Recognition of an MbcA/ParS/Xre antitoxin family protein by a minibinder

The surface covered on this MbcA/ParS/Xre antitoxin family protein is built from helices, with exposed leucines and small residues, several charged groups, mostly basic, and a tryptophan. A 73-residue minibinder lays two helices across it.

Target sequence: MEKPPEERVRVSAPGLRTFLNIADRWELSSADRLALLQCDARQYGEWSTAARSNGPVVLETPVLLRISALLGVFKDAQQLYGSPQKERDWLRSTNMAAPYQGRAPIDLLRGTLDDQLAVRGEVAAIRWGGGVAPNAIDKNFTK

Starting binder sequence: DDDFFDFDDDDDDGKEGGGPIELHMYILMVLKKSLKKELKILDKDSEEYKKAKKQLKKVKKIKSYDDIKELLR

Predicted starting complex, target first:
């Protein structure tokens, strides 16, 4: 069994703790949390217990990649939508913009890392692109 | 201020958004360094090498989105 790199140990607990805070804020179900991290309930339970008690947590690279993507999505979505309720609404509303194609953002976040990165890129483009309004969400609702 | 990724956490010591490396970027930096080290010592025909190489591609893809964010500022 390979010893975890010291650097991965250093980022695992704070990365997971931040994810747990986002998941609580977004009111994600247990099933969604497992899908977002692509882990099973046992792993999730052990990790979350350790992270909340400041115990040791060691996450594998695939999980850390997902956490990094999700944290990036959160940082930009938080600024775009202005409140936890609006973030939750965005997350669950069907969206006709290119990466979503009539799905909700949460549907992509449940999927592959590439799906998560598509969401990451889209929210970054909206926030930093300087003009693309979130009208795709409003358009979906008004139709 | 010990956790920049809290929802209601205060910002840094007076710098706006340009302070310490954000956690999601720091995670990527850590993973990139670790994966590059593995690729130098692993057998190129091994499954571990193939896995690490695939993971490094994902790290670079995520960083590309973050780099675009910086360019658009």
């Amino acid at each position: 069994m390979e010893k975890p790199p010291e650097e991965r140990v250093r980022v695992s607990a704070p990365g997971l703790r931040t994810f747990l805070n986002i998941a609580d804020r977004w009111e994600l179900s247990s099933a969604d949390r497992l899908a977002l991290l692509q882990c099973d309930a046992r792993q999730y339970g052990e990790w979350s217990t350790a992270a909340r008690s400041n115990g040791p947590v060691v996450l594998e690279t695939p999980v850390l990649l997902r956490i990094s993507a999700l944290l990036g999505v959160f940082k930009d979505a938080q600024q775009l939508y202005g409140s936890p309720q609006k973030e939750r609404d965005w997350l669950r509303s069907t969206n006709m913009a290119a990466p979503y194609q009539g799905r909700a953002p949460i549907d992509l976040l449940r999927g592959t890392l590439d799906d998560q990165l598509a969401v990451r890129g889209e929210v970054a483009a909206i926030r930093w692109g300087g003009g693309v309004a979130p009208n795709a969400i409003d358009k979906n609702f008004t139709k | 201020d010990d956790d920049f990724f809290d929802f209601d956490d205060d910002d840094d010591d007076g710098k706006e958004g340009g302070g310490p490396i954000e956690l999601h970027m720091y995670i990527l930096m850590v993973l990139k360094k670790s994966l590059k080290k593995e690729l130098k010592i692993l057998d190129k025909d091994s499954e571990e090498y193939k896995k690490a190489k695939k993971q490094l591609k994902k790290v670079k893809k995520i960083k590309s989105y973050d780099d675009i964010k910086e360019l658009l500022r």

Initially, the binder's first helix covers target V11, L64, S68 and L71, while its second runs past target D114, L117, R120 and W128. Every structure and every effect here comes from computational prediction, not measurement. Each design mutates the template, the best binder so far, and is compared with it.

1. Modelling L to W at position 35 suggests poorer binding. In the first helix, L35 rests against target T61. The mutant has no reliable placement, so crowding by the bulky indole is only an inference. The template keeps its leucine.

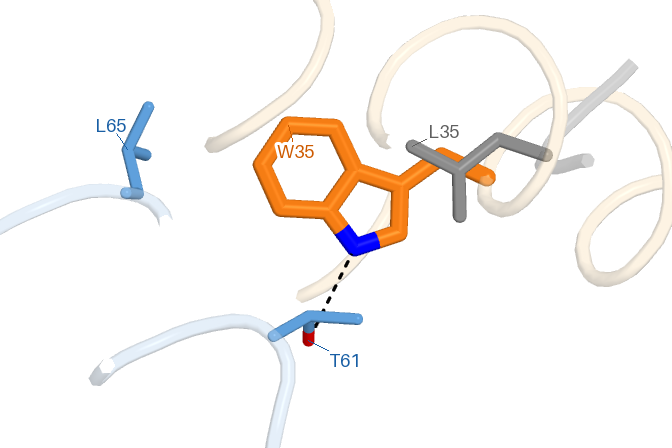
L to W at position 35, with the old side chain gray, the new one orange, and target T61 and L65 blue. In every panel, a dashed line is a polar contact in that particular model; the discussion ignores those that don't recur across predictions.

2. The verdict on V to W at position 59 with L to M at position 72 is poorer predicted binding. These second-helix residues originally touch target L65 and W128, respectively. The design cannot be positioned with confidence, and neither mutation can be blamed alone. Both are dropped.

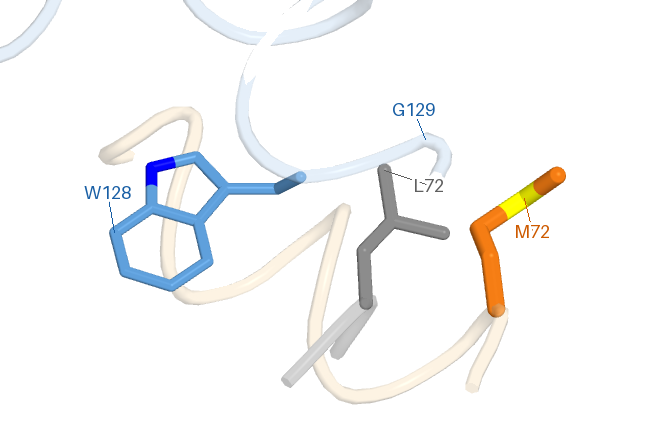
L to M at position 72, laid onto the template's pose, with target W128 and G129.

3. In silico, affinity declines with E to R at position 22 and Y to W at position 65. Binder residue 22 loses a marginal contact with target K75. The enlarged ring at 65 leaves target L117, R120 and G121 for A124 and P134, perhaps fitting the original site badly. The template stands.

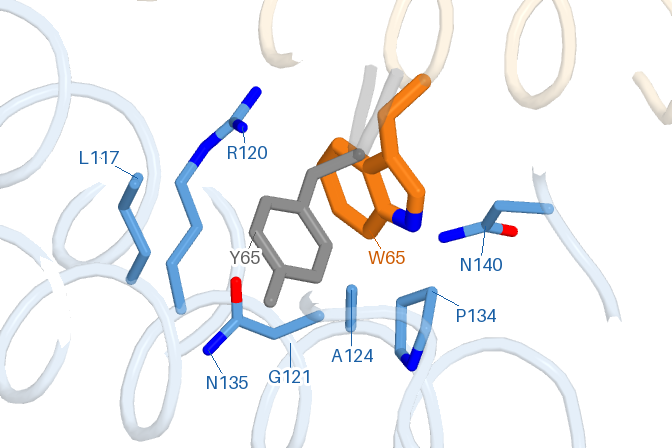
Y to W at position 65, with target L117, R120, G121, A124 and P134.

4. Next comes R to K at position 73, and predicted affinity is maintained. The terminal arginine lies against target W128, whereas lysine finds no lasting partner. That contact appears dispensable, and the template is unchanged.

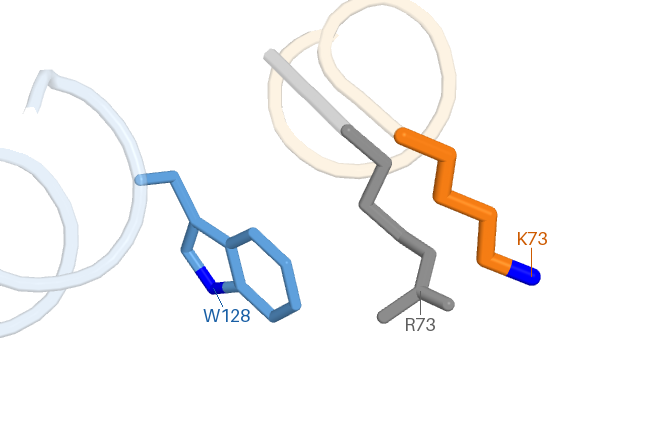
R to K at position 73, beside target W128.

5. The computed effect of K to E at position 69 is an improvement in binding. This second-helix lysine sits near the like charge of target R120. Glutamate still touches target W128 and forms salt bridges to K75 and R127, which plausibly outweigh its proximity to target D76. Binder D66 also pairs with target K75. This design becomes the template.

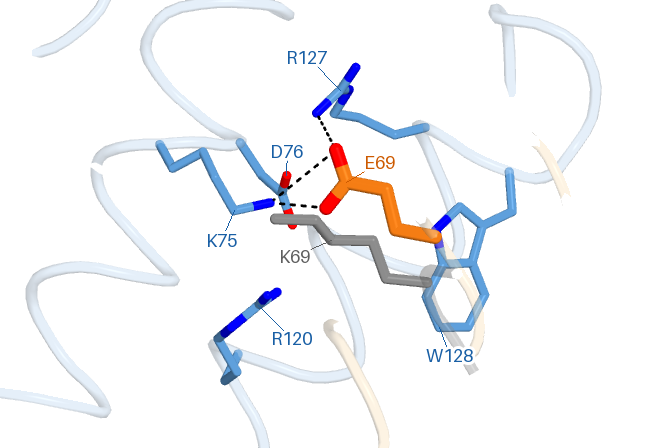
K to E at position 69, with target K75, D76, R120, R127 and W128.

6. Modelling P to L at position 20 with I to L at position 62 suggests far better binding. Binder residue 20 makes no steady contact in either form, though replacing proline may favor the first helix. In the second, residue 62 keeps target A69 and L117 and exchanges L65 for R120, so leucine's branching may fit better. Binder Y26 and K33 gain polar links to target R10 and E7. The mutations share the credit and both enter the template.

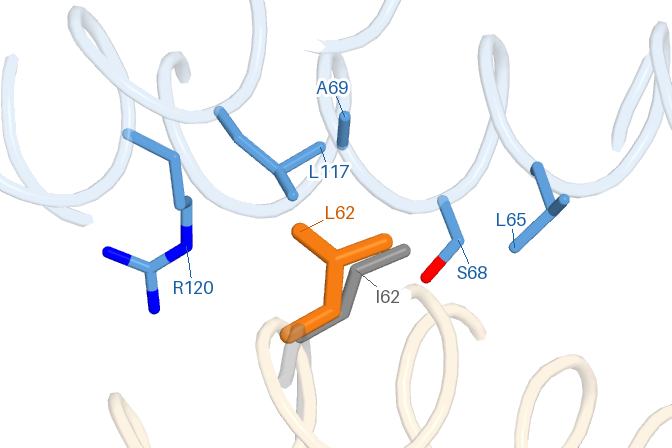
I to L at position 62, with target L65, S68, A69, L117 and R120.

7. For I to A at position 27 with Y to F at position 65, the prediction is far poorer binding. Binder I27 covers target V11, L64 and S68, and binder Y65 covers target R120, G121 and A124. No dependable pose emerges. Lost nonpolar bulk, the missing hydroxyl or both may be responsible, and neither mutation is kept.

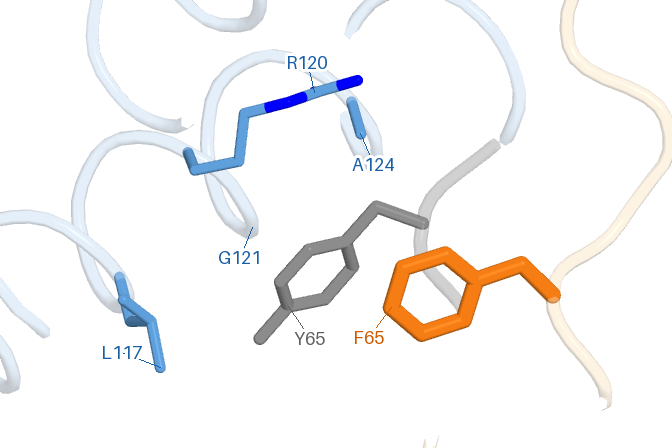
Y to F at position 65, laid onto the template's pose, with target L117, R120, G121 and A124.

8. With S to N at position 34 and L to A at position 62, computed affinity falls far below the template's. Binder S34 originally hydrogen-bonds to target R8, and alanine at 62 probably leaves a gap beside target A69 and L117. The mutant's placement is too uncertain to test either explanation, and the pair is discarded.

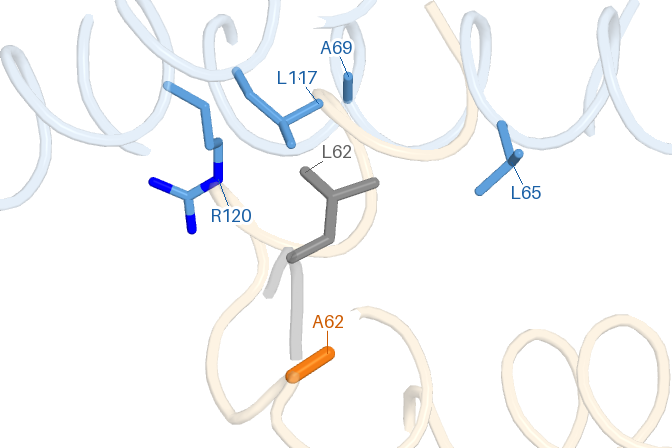
L to A at position 62, laid onto the template's pose, with target L65, A69, L117 and R120.

9. The predicted effect of H to D at position 24 is stronger binding. This first-helix histidine touches target S68, L71, G72 and K75, with a backbone hydrogen bond to S68. Aspartate confines itself to S68, also hydrogen-bonding, and its charge may suit the basic surroundings. Binder loop residues F5, F7 and E16 gain contacts with target P14, N21 and Q78, respectively. The mutation joins the template.

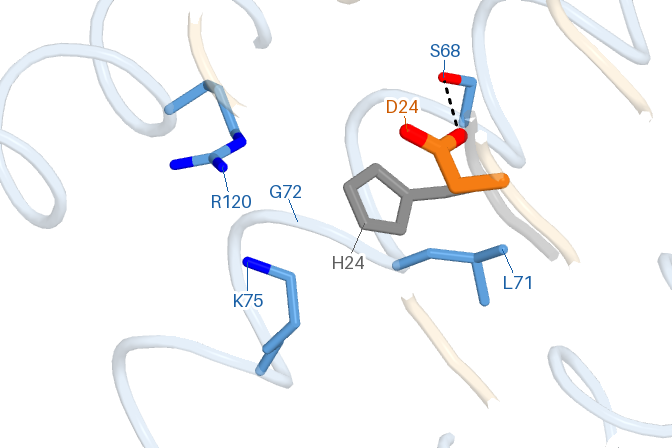
H to D at position 24, with target S68, L71, G72, K75 and R120.

10. Modelling D to K at position 13 with S to E at position 34 suggests unchanged binding. Binder loop residue 13 has no stable partner either way. Residue 34 trades its hydrogen bond to target R8 for a salt bridge, while some contacts elsewhere lapse. The template stays.

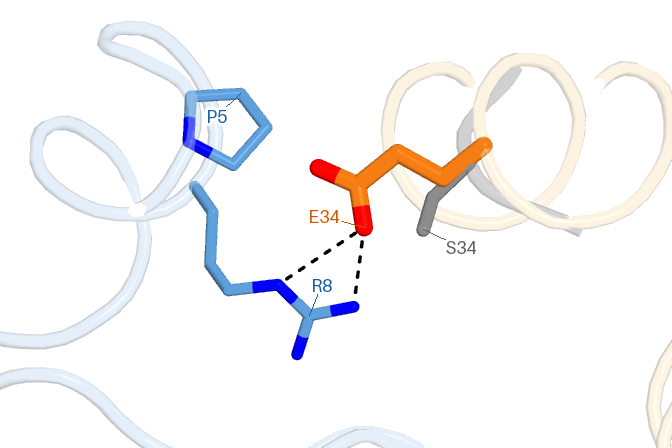
S to E at position 34, with target P5 and R8.

11. The verdict on F to Q at position 4 is that predicted binding is unaffected. Neither loop side chain holds onto the target, and the backbone hydrogen bond between binder E16 and target Q78 disappears without evident cost. The mutation is not adopted.

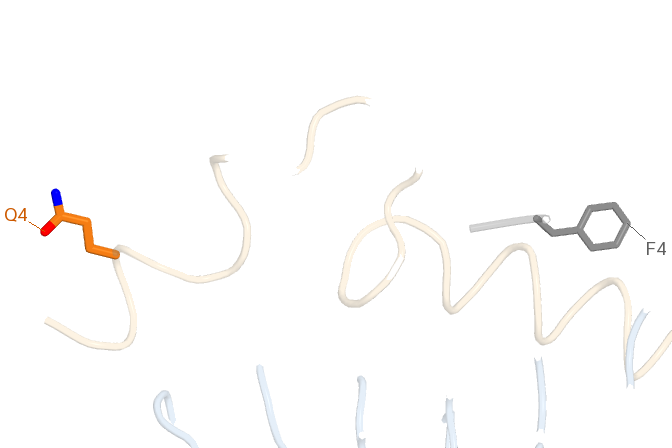
F to Q at position 4, with the old binder laid onto the new pose and no target residue near enough to draw.

12. In silico, F to L at position 7 gives affinity on par with the template. The loop phenylalanine touches target N21 and F74, while leucine makes no persistent contact, implying that this packing contributes little. The template retains F7.

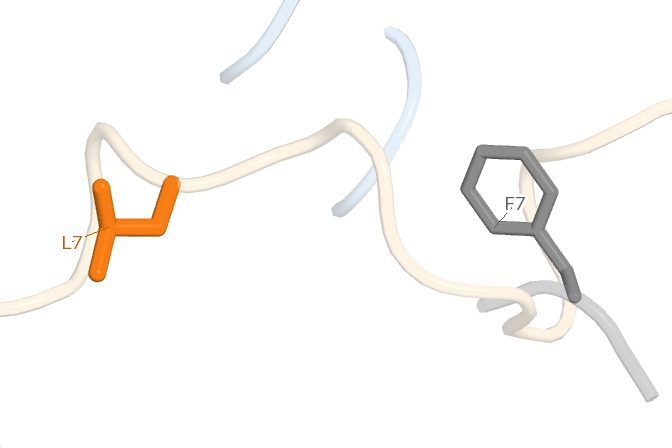
F to L at position 7, with the old binder laid onto the new pose and no target residue within drawing range.

13. The next design combines K to Y at position 58 with L to I at position 62, and predicted affinity worsens. Tyrosine reaches target L65 but replaces the salt bridge to target D114 with a hydrogen bond. Isoleucine keeps target L117 and loses S68 and A69. Either change could account for the decline, and both are set aside.

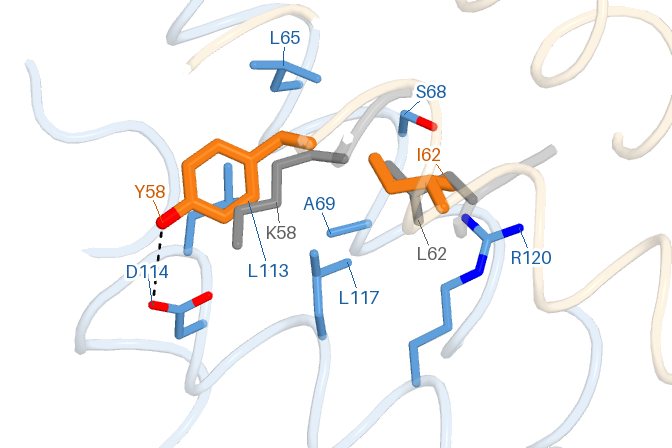
K to Y at position 58 and L to I at position 62, with target L65, S68, A69, L113, D114, L117 and R120.

14. The computed effect of L to F at position 62 with I to K at position 68 is a large reduction in binding. Phenylalanine retains leucine's partners and adds target R120, while lysine gives up a glancing contact with target W128. The binder shifts, possibly because the ring is too large or the new charge unsettles its helices. The template is retained.

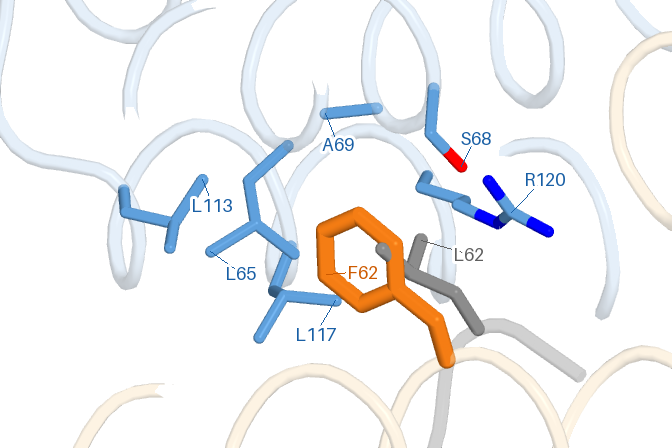
L to F at position 62, with target L65, S68, A69, L113, L117 and R120.

15. Modelling D to I at position 2 suggests no change in binding. The loop aspartate has no regular partner and isoleucine only grazes target R17, apparently burying too little surface to matter. Binder D2 remains.

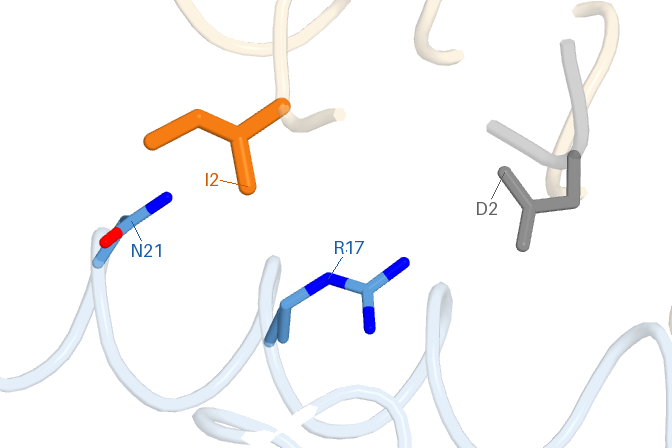
D to I at position 2, with the old binder laid onto the new pose, near target R17 and N21.

16. For F to V at position 5, the prediction is unaffected binding. The smaller side chain loses phenylalanine's contact with target P14, again suggesting that this loop is peripheral. The mutation is not carried forward.

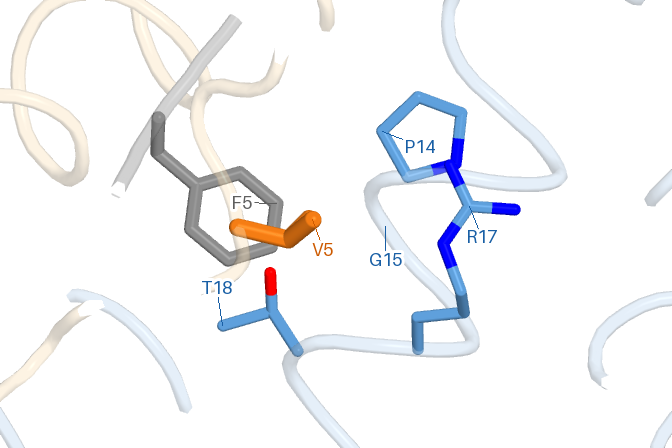
F to V at position 5, with target P14, G15, R17 and T18.

17. With L to P at position 28, computed affinity drops sharply relative to the template. Both residues merely brush target S68, so their direct contacts do not explain the loss. Proline lacks a backbone amide hydrogen and probably distorts the first helix, consistent with the binder's altered placement. Leucine stays.

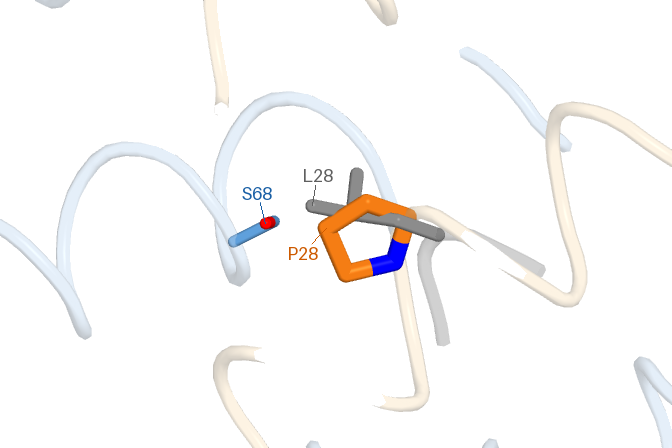
L to P at position 28, beside target S68.

18. Combining F to Q at position 4 with F to L at position 7 maintains predicted affinity. Binder residue 4 now skims target R17, and residue 7 keeps target N21 and F74 while adding I22. These contacts differ from those of the single mutants, as a mobile loop might allow. The template is unchanged.

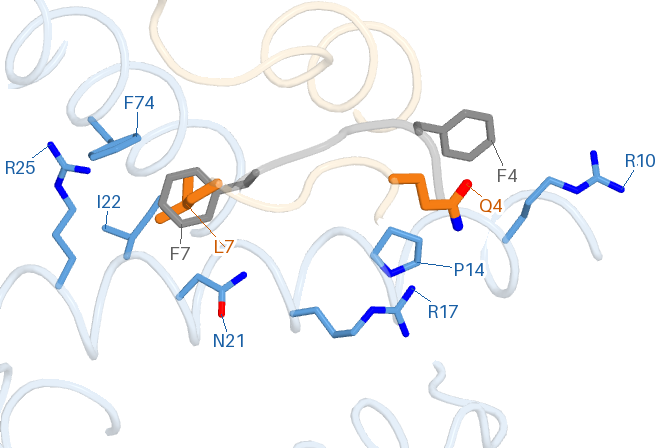
F to Q at position 4 and F to L at position 7, with target residues including R17, N21, I22 and F74.

19. The predicted effect of I to V at position 68 on binding is neutral. Either second-helix side chain only just reaches target W128, so the lost carbon seems unimportant. Isoleucine is kept.

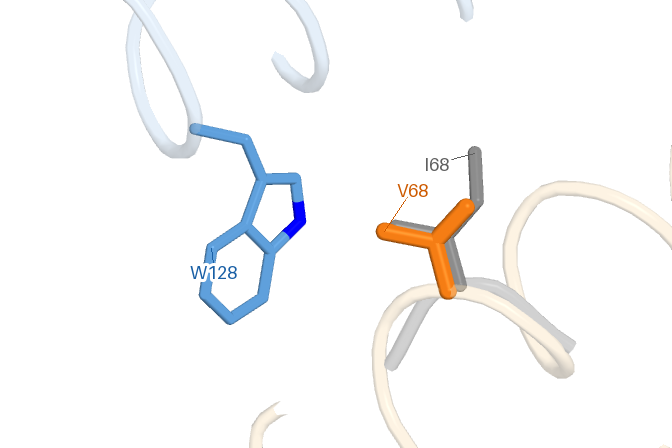
I to V at position 68, beside target W128.

The best binder is design 9, which carries P to L at position 20, H to D at position 24, I to L at position 62 and K to E at position 69. Its interface is modelled with confidence, and its predicted binding is far better than the starting binder's.

Final binder sequence: DDDFFDFDDDDDDGKEGGGLIELDMYILMVLKKSLKKELKILDKDSEEYKKAKKQLKKVKKLKSYDDIEELLR

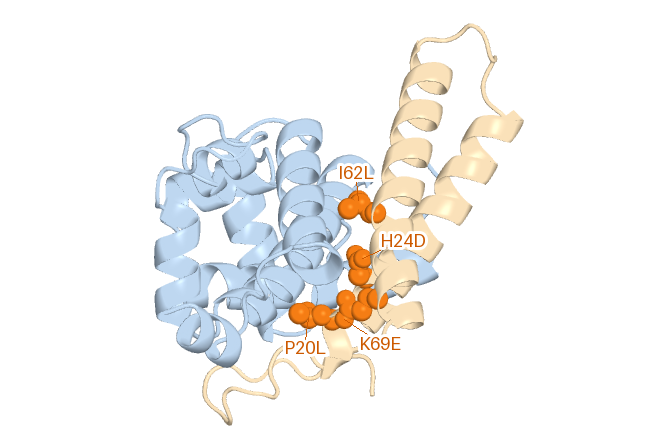
The final complex, with the target pale blue, the binder pale orange and side chains that differ from the start as orange spheres.

The predictions favor two intact helices that pair nonpolar packing with well-placed acids. In the first, binder L23, I27, V30 and L31 cover the patch around target V11, L64 and L71, and aspartate at 24 hydrogen-bonds to target S68. In the second, glutamate at 69 meets target K75 and R127. Each acid improves predicted binding as a single mutation. Evidence from paired mutations only also supports leucine at 62 against target A69 and L117, leucine at 20, and keeping binder I27, K58 and Y65.

The same predictions disfavor proline at 28 and tryptophan at 35. Less certainly, since other mutations accompany them, they disfavor tryptophan at 59 or 65, lysine at 68, and a smaller, beta-branched or aromatic residue at 62. The mutations tried in the binder's N-terminal loop and at its last residue leave expected affinity about the same, even when contacts come and go.